Client: The target is a bacterial histidine kinase, possibly just one domain of it. Where does the minibinder sit?

Consultant: Across a strand and the neighboring loops and helices. Structures and outcomes here are computed rather than measured, with binding changes reflecting how a model rates each variant's interface.

Client: The target sequence is: MITEIQTDVYRRIVEQTNDAIIFADREGIIRIWNQGAESVFGFPAEEVLGKSLDVIIPEELRKRHWEGYSKAVAKGRTRAGDRVMATRALHKDGSRLYVDMSFAVIVDDSGHTEGALAIGRNITERYLADKALRKHVAEPEIKGKSSE

The starting binder is: SGYYFLTPEQLRSPDASDYLLLMIAGGADSEEYYEDLLYAVRVFAARGKLSPEIVAALRKAIPDLPKKWRDKIEAVIKAAQ

Predicted structure:
Amino acid sequence: MITEIQTDVYRRIVEQTNDAIIFADREGIIRIWNQGAESVFGFPAEEVLGKSLDVIIPEELRKRHWEGYSKAVAKGRTRAGDRVMATRALHKDGSRLYVDMSFAVIVDDSGHTEGALAIGRNITERYLADKALRKHVAEPEIKGKSSE
Amino acid sequence: SGYYFLTPEQLRSPDASDYLLLMIAGGADSEEYYEDLLYAVRVFAARGKLSPEIVAALRKAIPDLPKKWRDKIEAVIKAAQ
């Protein structure tokens, strides 16, 4: 009874969290897609469960994504460790998203990798505002540095 | 996994160099990544923070970049030395 109540609460915590929570198996197939992920990426869970993470990865980034994914699965940890990293993704409508993501490898009780967890937030408006500000705060011209 | 870029908060962080090293190691084959990397390198150069470690990581990574971007990043490194 206590274990059953705790398990139900864990499921509700994952499902009802406002941040995106995505779990993909060893092959990168989406197995968990919470309400936060639906809000950030625009895909209802029923449209992406059982599909590859490719649905949210820009095509030009897929090669490096899968190289990193494969290494993380093999090593049982990510290169970034506990750091939240900013990356680019795709919305269902085809527009580009910029997201803060924390990645973790999930292992079973025997120490074998089950897959990878991503937790993240949409930072698209902030990124675009910062990028626009870069143009107004002129970058140093390389040709203007002659003393080296 | 894959493509990283540095947020304004990360660029101002005491850990900014660690984030830049992760960005360089991650890499990507896209114009947007090259633009973001060049920008980050310019910010570090302007702040006098292109450490020997960062320069070594850039020199290892930039041969794989298109020549246009390789040349731009190399020029920033040389100007900072």

First come F5W and Y19V. Binder Phe5 lies against target Ala86, Thr87, Tyr98, Ile123 and Tyr127, and binder Tyr19 against Arg83 and Met85.

Consultant: Predicted binding is reduced. Tryptophan keeps the backbone hydrogen bond to target Ala86 and reaches Arg88, but leaves Tyr98 and Ile123, while valine loses Arg83. Either could be responsible.

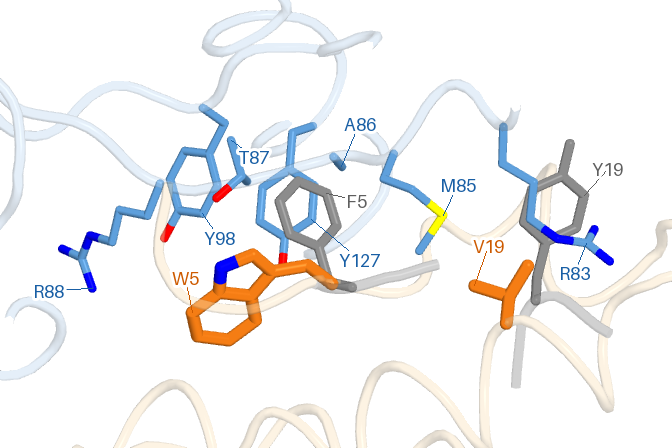
F5W and Y19V near target Arg83, Met85 and Tyr98, with old side chains gray, new ones orange and target residues blue. Dashes in these pictures mark polar contacts in a single prediction; the text follows the consensus of the predictions, so the two can differ.

Client: What about Y19K with E32N? Binder Glu32 forms salt bridges with target Arg88 and Lys131 and hydrogen bonds with Tyr98 and Tyr127.

Consultant: That comes out behind in the prediction. Lysine preserves the contacts of binder Tyr19, but asparagine only hydrogen-bonds to target Lys131. The lost salt bridges may matter, though neither substitution is isolated.

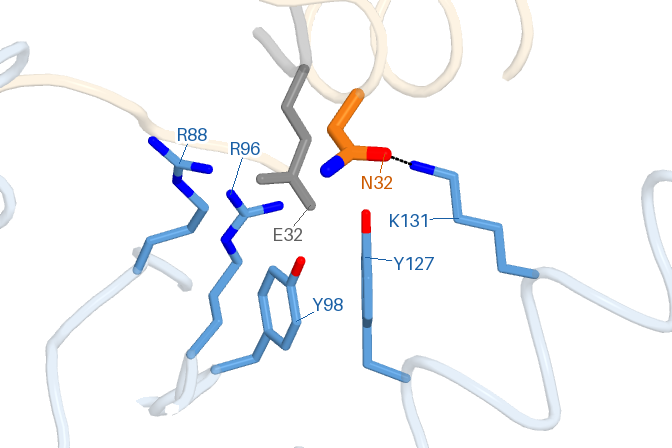
E32N with target Arg88, Tyr98, Tyr127 and Lys131.

Client: And A46K with P63K? Neither binder residue has a steady target contact.

Consultant: A predicted gain, making this the working design. Binder Lys46 grazes target Val137 and Lys63 makes no lasting contact, while Phe5 picks up target Arg88 and Asp36 settles against Tyr127. The new side chains' own contacts explain little.

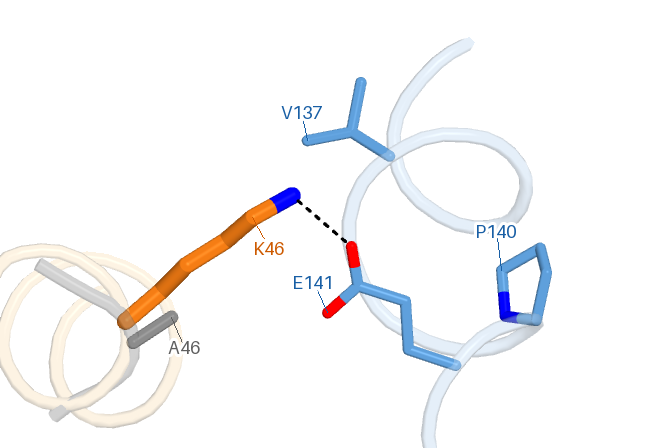
A46K with target Val137, Pro140 and Glu141.

Client: Next are F5V and K46H, replacing the ring beside target Tyr98 and the lysine brushing Val137.

Consultant: Predicted binding is essentially unchanged, so the working design stays. Valine holds target Ala86, Tyr98 and Tyr127 but loses Thr87, Arg88 and Ile123. Histidine rests against Val137, which might compensate.

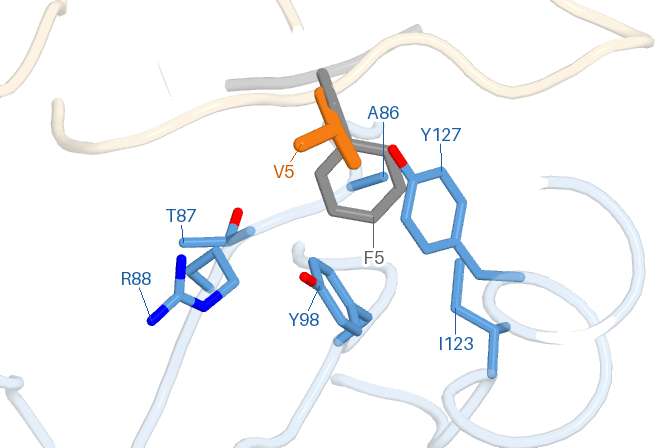
F5V with target Ala86, Tyr98, Ile123 and Tyr127.

Client: E32Y alone? Binder Glu32 now pairs with target Arg88 and Arg96, and still hydrogen-bonds to Tyr98 and Tyr127.

Consultant: A large predicted loss. The ring touches both arginines and hydrogen-bonds to Arg96, but the salt bridges and the bonds to the target tyrosines vanish. This positive patch apparently wants a negative charge.

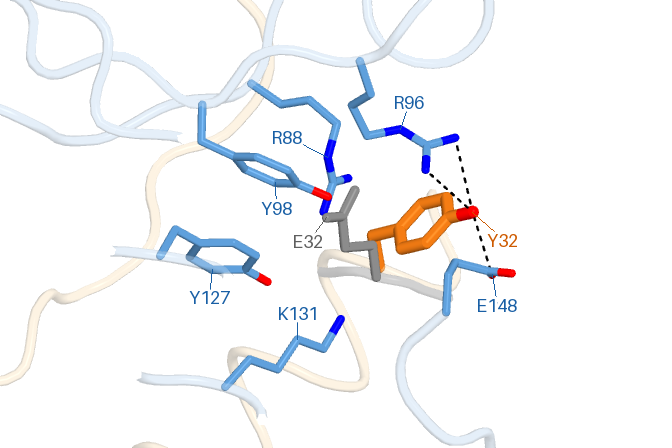
E32Y with target Arg88, Arg96, Tyr98 and Tyr127.

Client: Suppose Y3F accompanies E32M, another replacement of that arginine-bound glutamate. Binder Tyr3 touches target Leu61 and Arg64 and hydrogen-bonds to the Glu60 backbone.

Consultant: Predicted affinity decreases. Phenylalanine, lacking the hydroxyl, loses the Glu60 bond and lies against target Leu61 and His65. Methionine merely touches Arg88. Both give up polar interactions, so either may contribute.

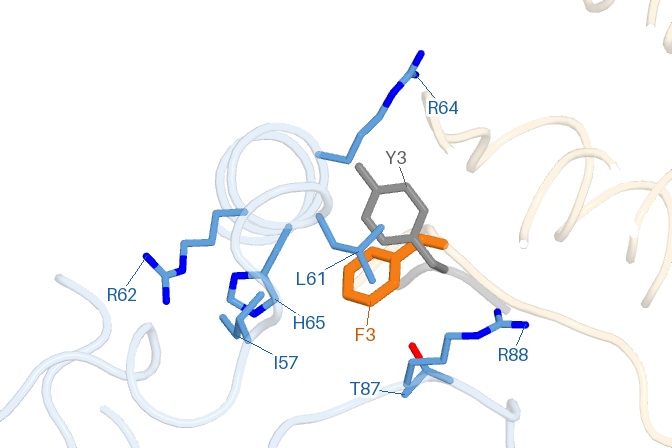
Y3F with target Leu61, Arg64 and His65.

Client: What if those same binder residues take Y3F and E32Y?

Consultant: The variant falls behind in the prediction. Phenylalanine contacts target Leu61 and Arg88, and tyrosine meets Arg88 and Arg96 without salt bridges. The drop is milder than with E32Y alone, which the contacts don't readily explain.

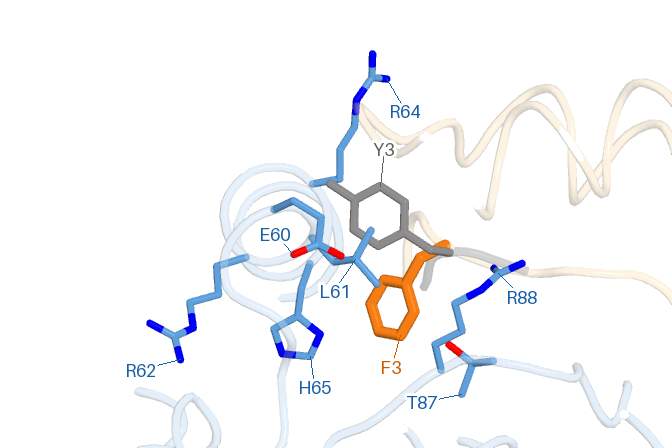
Y3F with target Glu60, Leu61 and Arg88.

Client: Now S1E and D18E. Binder Ser1 skims target Arg64, His65, Gly68 and Tyr69, while binder Asp18 forms a salt bridge with Arg83.

Consultant: Predicted binding is reduced. Binder Glu1 gains a salt bridge to target Arg79, but Glu18 touches Arg83 without one. The longer acid may be poorly positioned, though the two effects can't be separated.

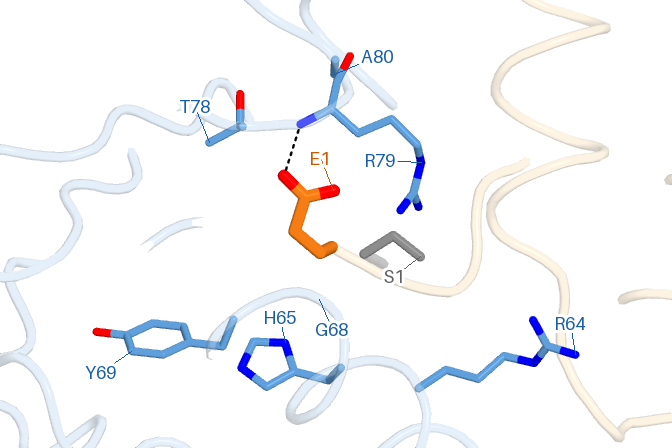
S1E with target His65, Gly68 and Arg79.

Client: How does Y3E fare, removing the ring beside target Leu61 and Arg64?

Consultant: It comes out ahead in the prediction and becomes the working design. Glutamate retains target Leu61 and a backbone hydrogen bond with Arg88. Its contacts shrink, so the benefit may come from negative charge near an arginine-rich surface.

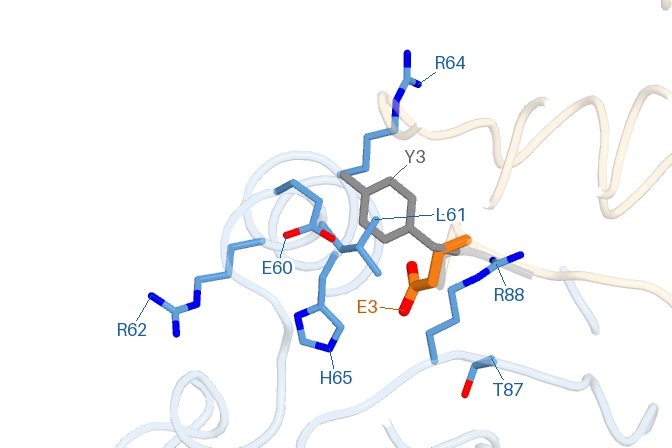
Y3E with target Leu61, Arg64 and Arg88.

Client: And E32M by itself, where the glutamate bridges target Arg88 and Arg96?

Consultant: A predicted loss. Methionine still lies against target Arg88 and Tyr98, but without the salt bridges or hydrogen bonds. Filling the space seems insufficient without the carboxylate.

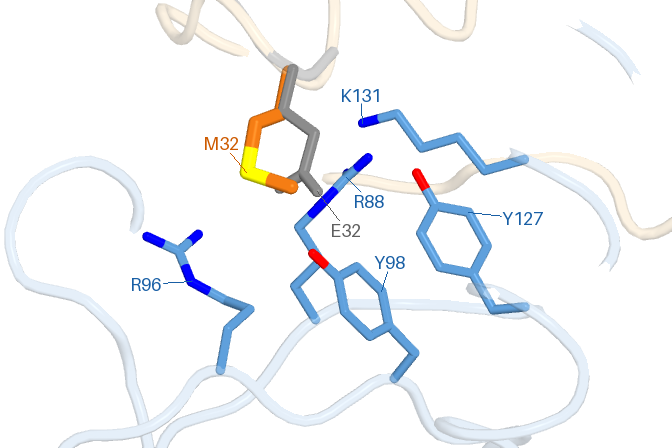
E32M with target Arg88, Arg96 and Tyr98.

Client: A25Q? Binder Ala25 rests against target Arg79.

Consultant: The prediction hardly moves, and alanine stays. Glutamine only brushes Arg79, so its extra length appears to add nothing useful.

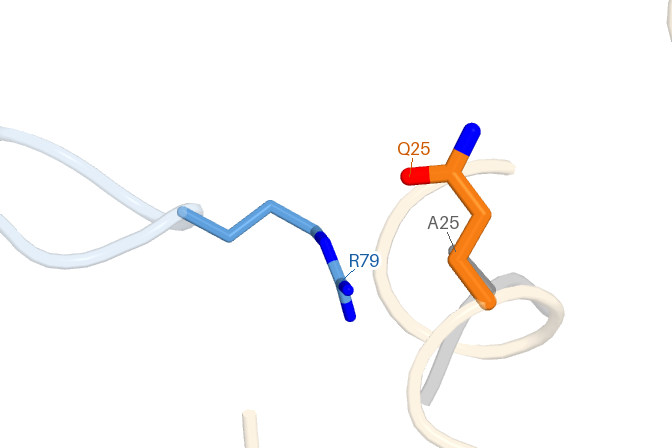
A25Q with target Arg79.

Client: Consider E3L with Y19D. Binder Glu3 touches target Leu61, and Tyr19 lies across Arg83 and Met85.

Consultant: Predicted affinity decreases sharply. Leucine contacts target Leu61, His65 and Thr87. Aspartate pairs with Arg83 but leaves Met85, and binder Asp15 and Asp18 lose their own bridges to Arg83. Crowded acids may compete for one arginine, although removing the charge at position 3 could also hurt.

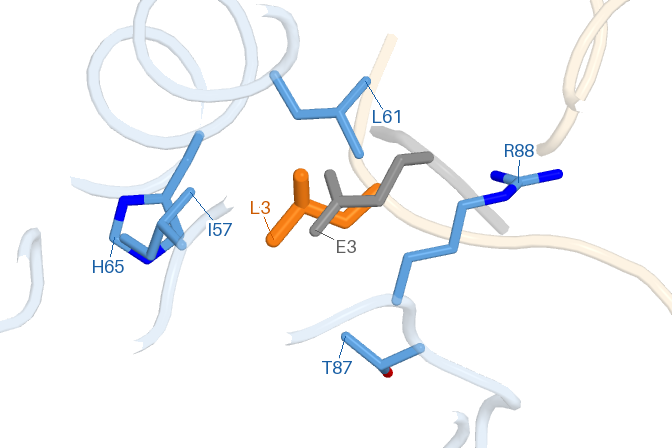
E3L with target Leu61, His65 and Thr87.

Client: What about Y4Q and F5Q? Binder Tyr4 touches target Met85 and Thr87, and Phe5 spans the patch from Ala86 to Tyr127.

Consultant: That lands far behind in the prediction. Binder Gln4 keeps Met85. Gln5 keeps its backbone bond and hydrogen-bonds to target Tyr127, but abandons the rest of the patch. Polar amides probably cover this surface poorly, though the loss belongs to the pair.

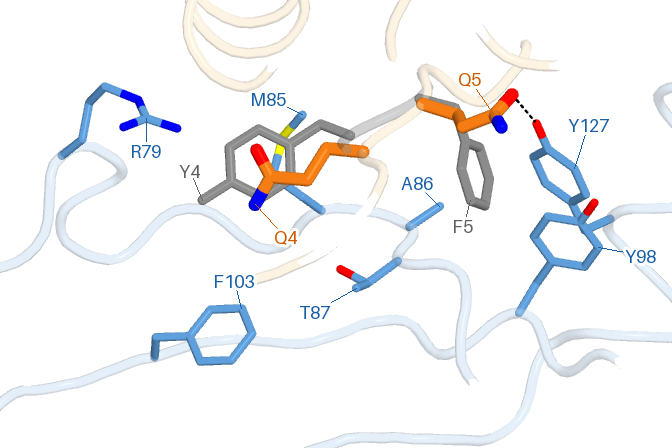
Y4Q and F5Q with target Met85, Ala86, Tyr98 and Tyr127.

Client: L22P? Binder Leu22, in the second helix, nestles against target Arg79, Ala80 and Met85.

Consultant: Predicted binding is reduced. Proline has only glancing contact with Arg79 and Met85. It likely lacks leucine's reach and, having no backbone amide hydrogen, may also disturb the helix.

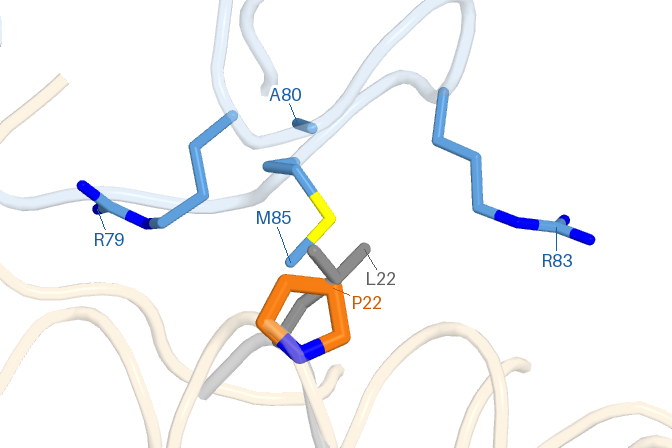
L22P with target Arg79, Ala80 and Met85.

Client: Then Q10H. Binder Gln10, in the first helix, hydrogen-bonds to the backbone of target Val84.

Consultant: Predicted affinity increases, and His10 joins the working design. Histidine keeps that bond and adds contact with target Met85. The ring plausibly helps by offering a polar atom and a flat packing surface together.

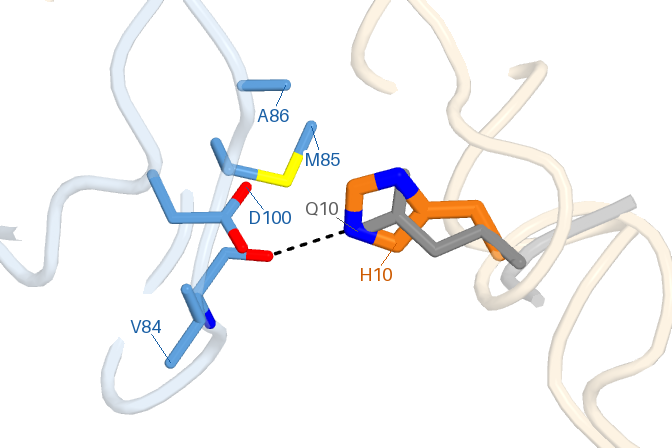
Q10H with target Val84 and Met85.

Client: F5I with E35W? Binder Phe5 still reaches target Ile123 and its neighbors, and Glu35 pairs with Lys131.

Consultant: The predicted loss is large. Isoleucine keeps most of the patch but misses Ile123. Tryptophan lies along target Lys131, Arg134 and Lys135 with no salt bridge, and binder Asp36 loses its bridge to Arg134. Since valine was tolerated at position 5 in another pair, the lost charge pairing is a plausible contributor.

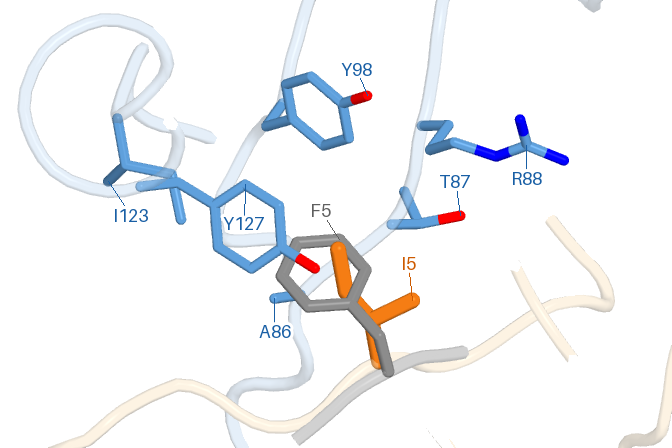
F5I with target Tyr98, Ile123 and Tyr127.

Client: What does F5A alone do to that ring's contacts, including target Tyr98 and Ile123?

Consultant: Predicted binding is greatly reduced. The backbone bond to target Ala86 survives, but alanine otherwise touches only Tyr127. Backbone pairing apparently needs support from a nonpolar side chain covering this patch.

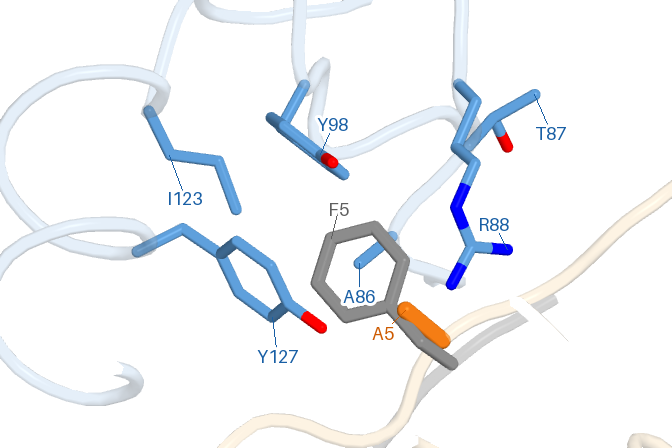
F5A with target Ala86, Tyr98, Ile123 and Tyr127.

Client: And E3Y? In the working design, binder Glu3 touches target Leu61 and now forms a salt bridge with Arg88.

Consultant: Restoring tyrosine brings a predicted loss. It contacts Leu61 and hydrogen-bonds to Arg88, but cannot pair charges. With Y3E, this suggests the position prefers an acid.

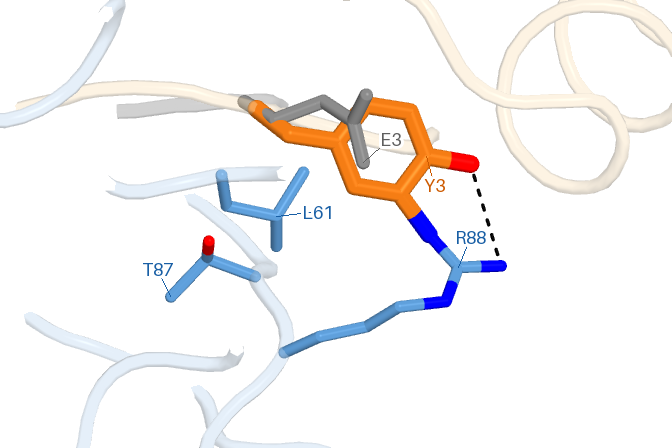
E3Y with target Leu61, Thr87 and Arg88.

Client: How about D36N with R47Y? Binder Asp36 bridges target Arg88 and Arg134 and hydrogen-bonds to Tyr127, while binder Arg47 has no steady contact.

Consultant: It comes out behind in the prediction. Asparagine only grazes target Tyr127 and Arg134, and the new tyrosine makes no lasting contact. Neutralizing the aspartate is the likelier cause, though it isn't isolated.

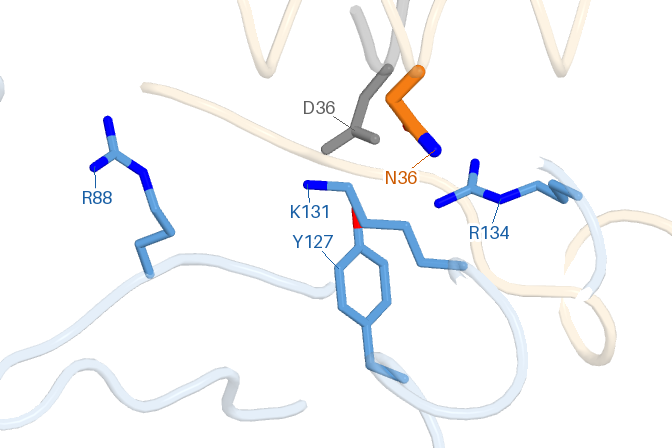
D36N with target Arg88, Tyr127 and Arg134.

Client: Which design is best overall?

Consultant: The one carrying Y3E, Q10H, A46K and P63K. It comes out far ahead of the start in the prediction, with a confidently modelled interface: SGEYFLTPEHLRSPDASDYLLLMIAGGADSEEYYEDLLYAVRVFAKRGKLSPEIVAALRKAIKDLPKKWRDKIEAVIKAAQ

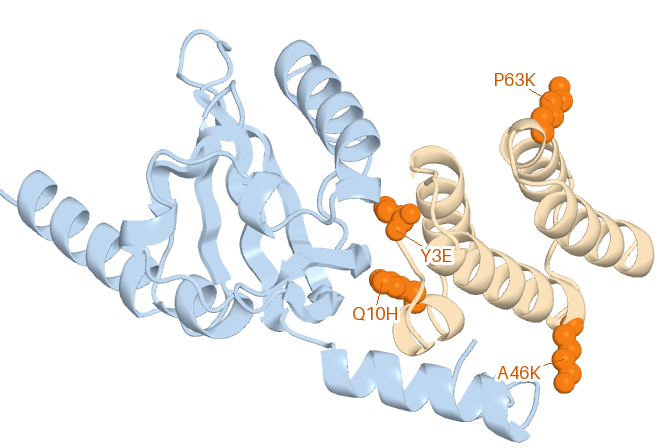
The final complex, with target pale blue, binder pale orange and side chains that differ from the start as orange spheres.

Client: So what does this target want from a binder?

Consultant: The predictions favor a nonpolar anchor with well-placed acids around it. Binder Phe5 pairs its backbone with target Ala86 and covers Tyr98, Ile123 and Tyr127, although valine held up in one combination. Binder His10 and Leu22 cover target Met85, with histidine also bonding to the Val84 backbone.

Among the acids, the clearest cases are binder Glu32, facing target Arg88 and Arg96, and Glu3, facing Arg88. Paired substitutions less directly support keeping binder Asp18 and Tyr19 at target Arg83, Glu35 at Lys131, and Asp36 at Arg88 and Arg134.

The predictions disfavor neutralizing those acids, shrinking position 5 to alanine and putting proline at 22. Nor is an added salt bridge enough: the variants with new acids at positions 1 and 19 lost existing bridges and fell behind in the prediction.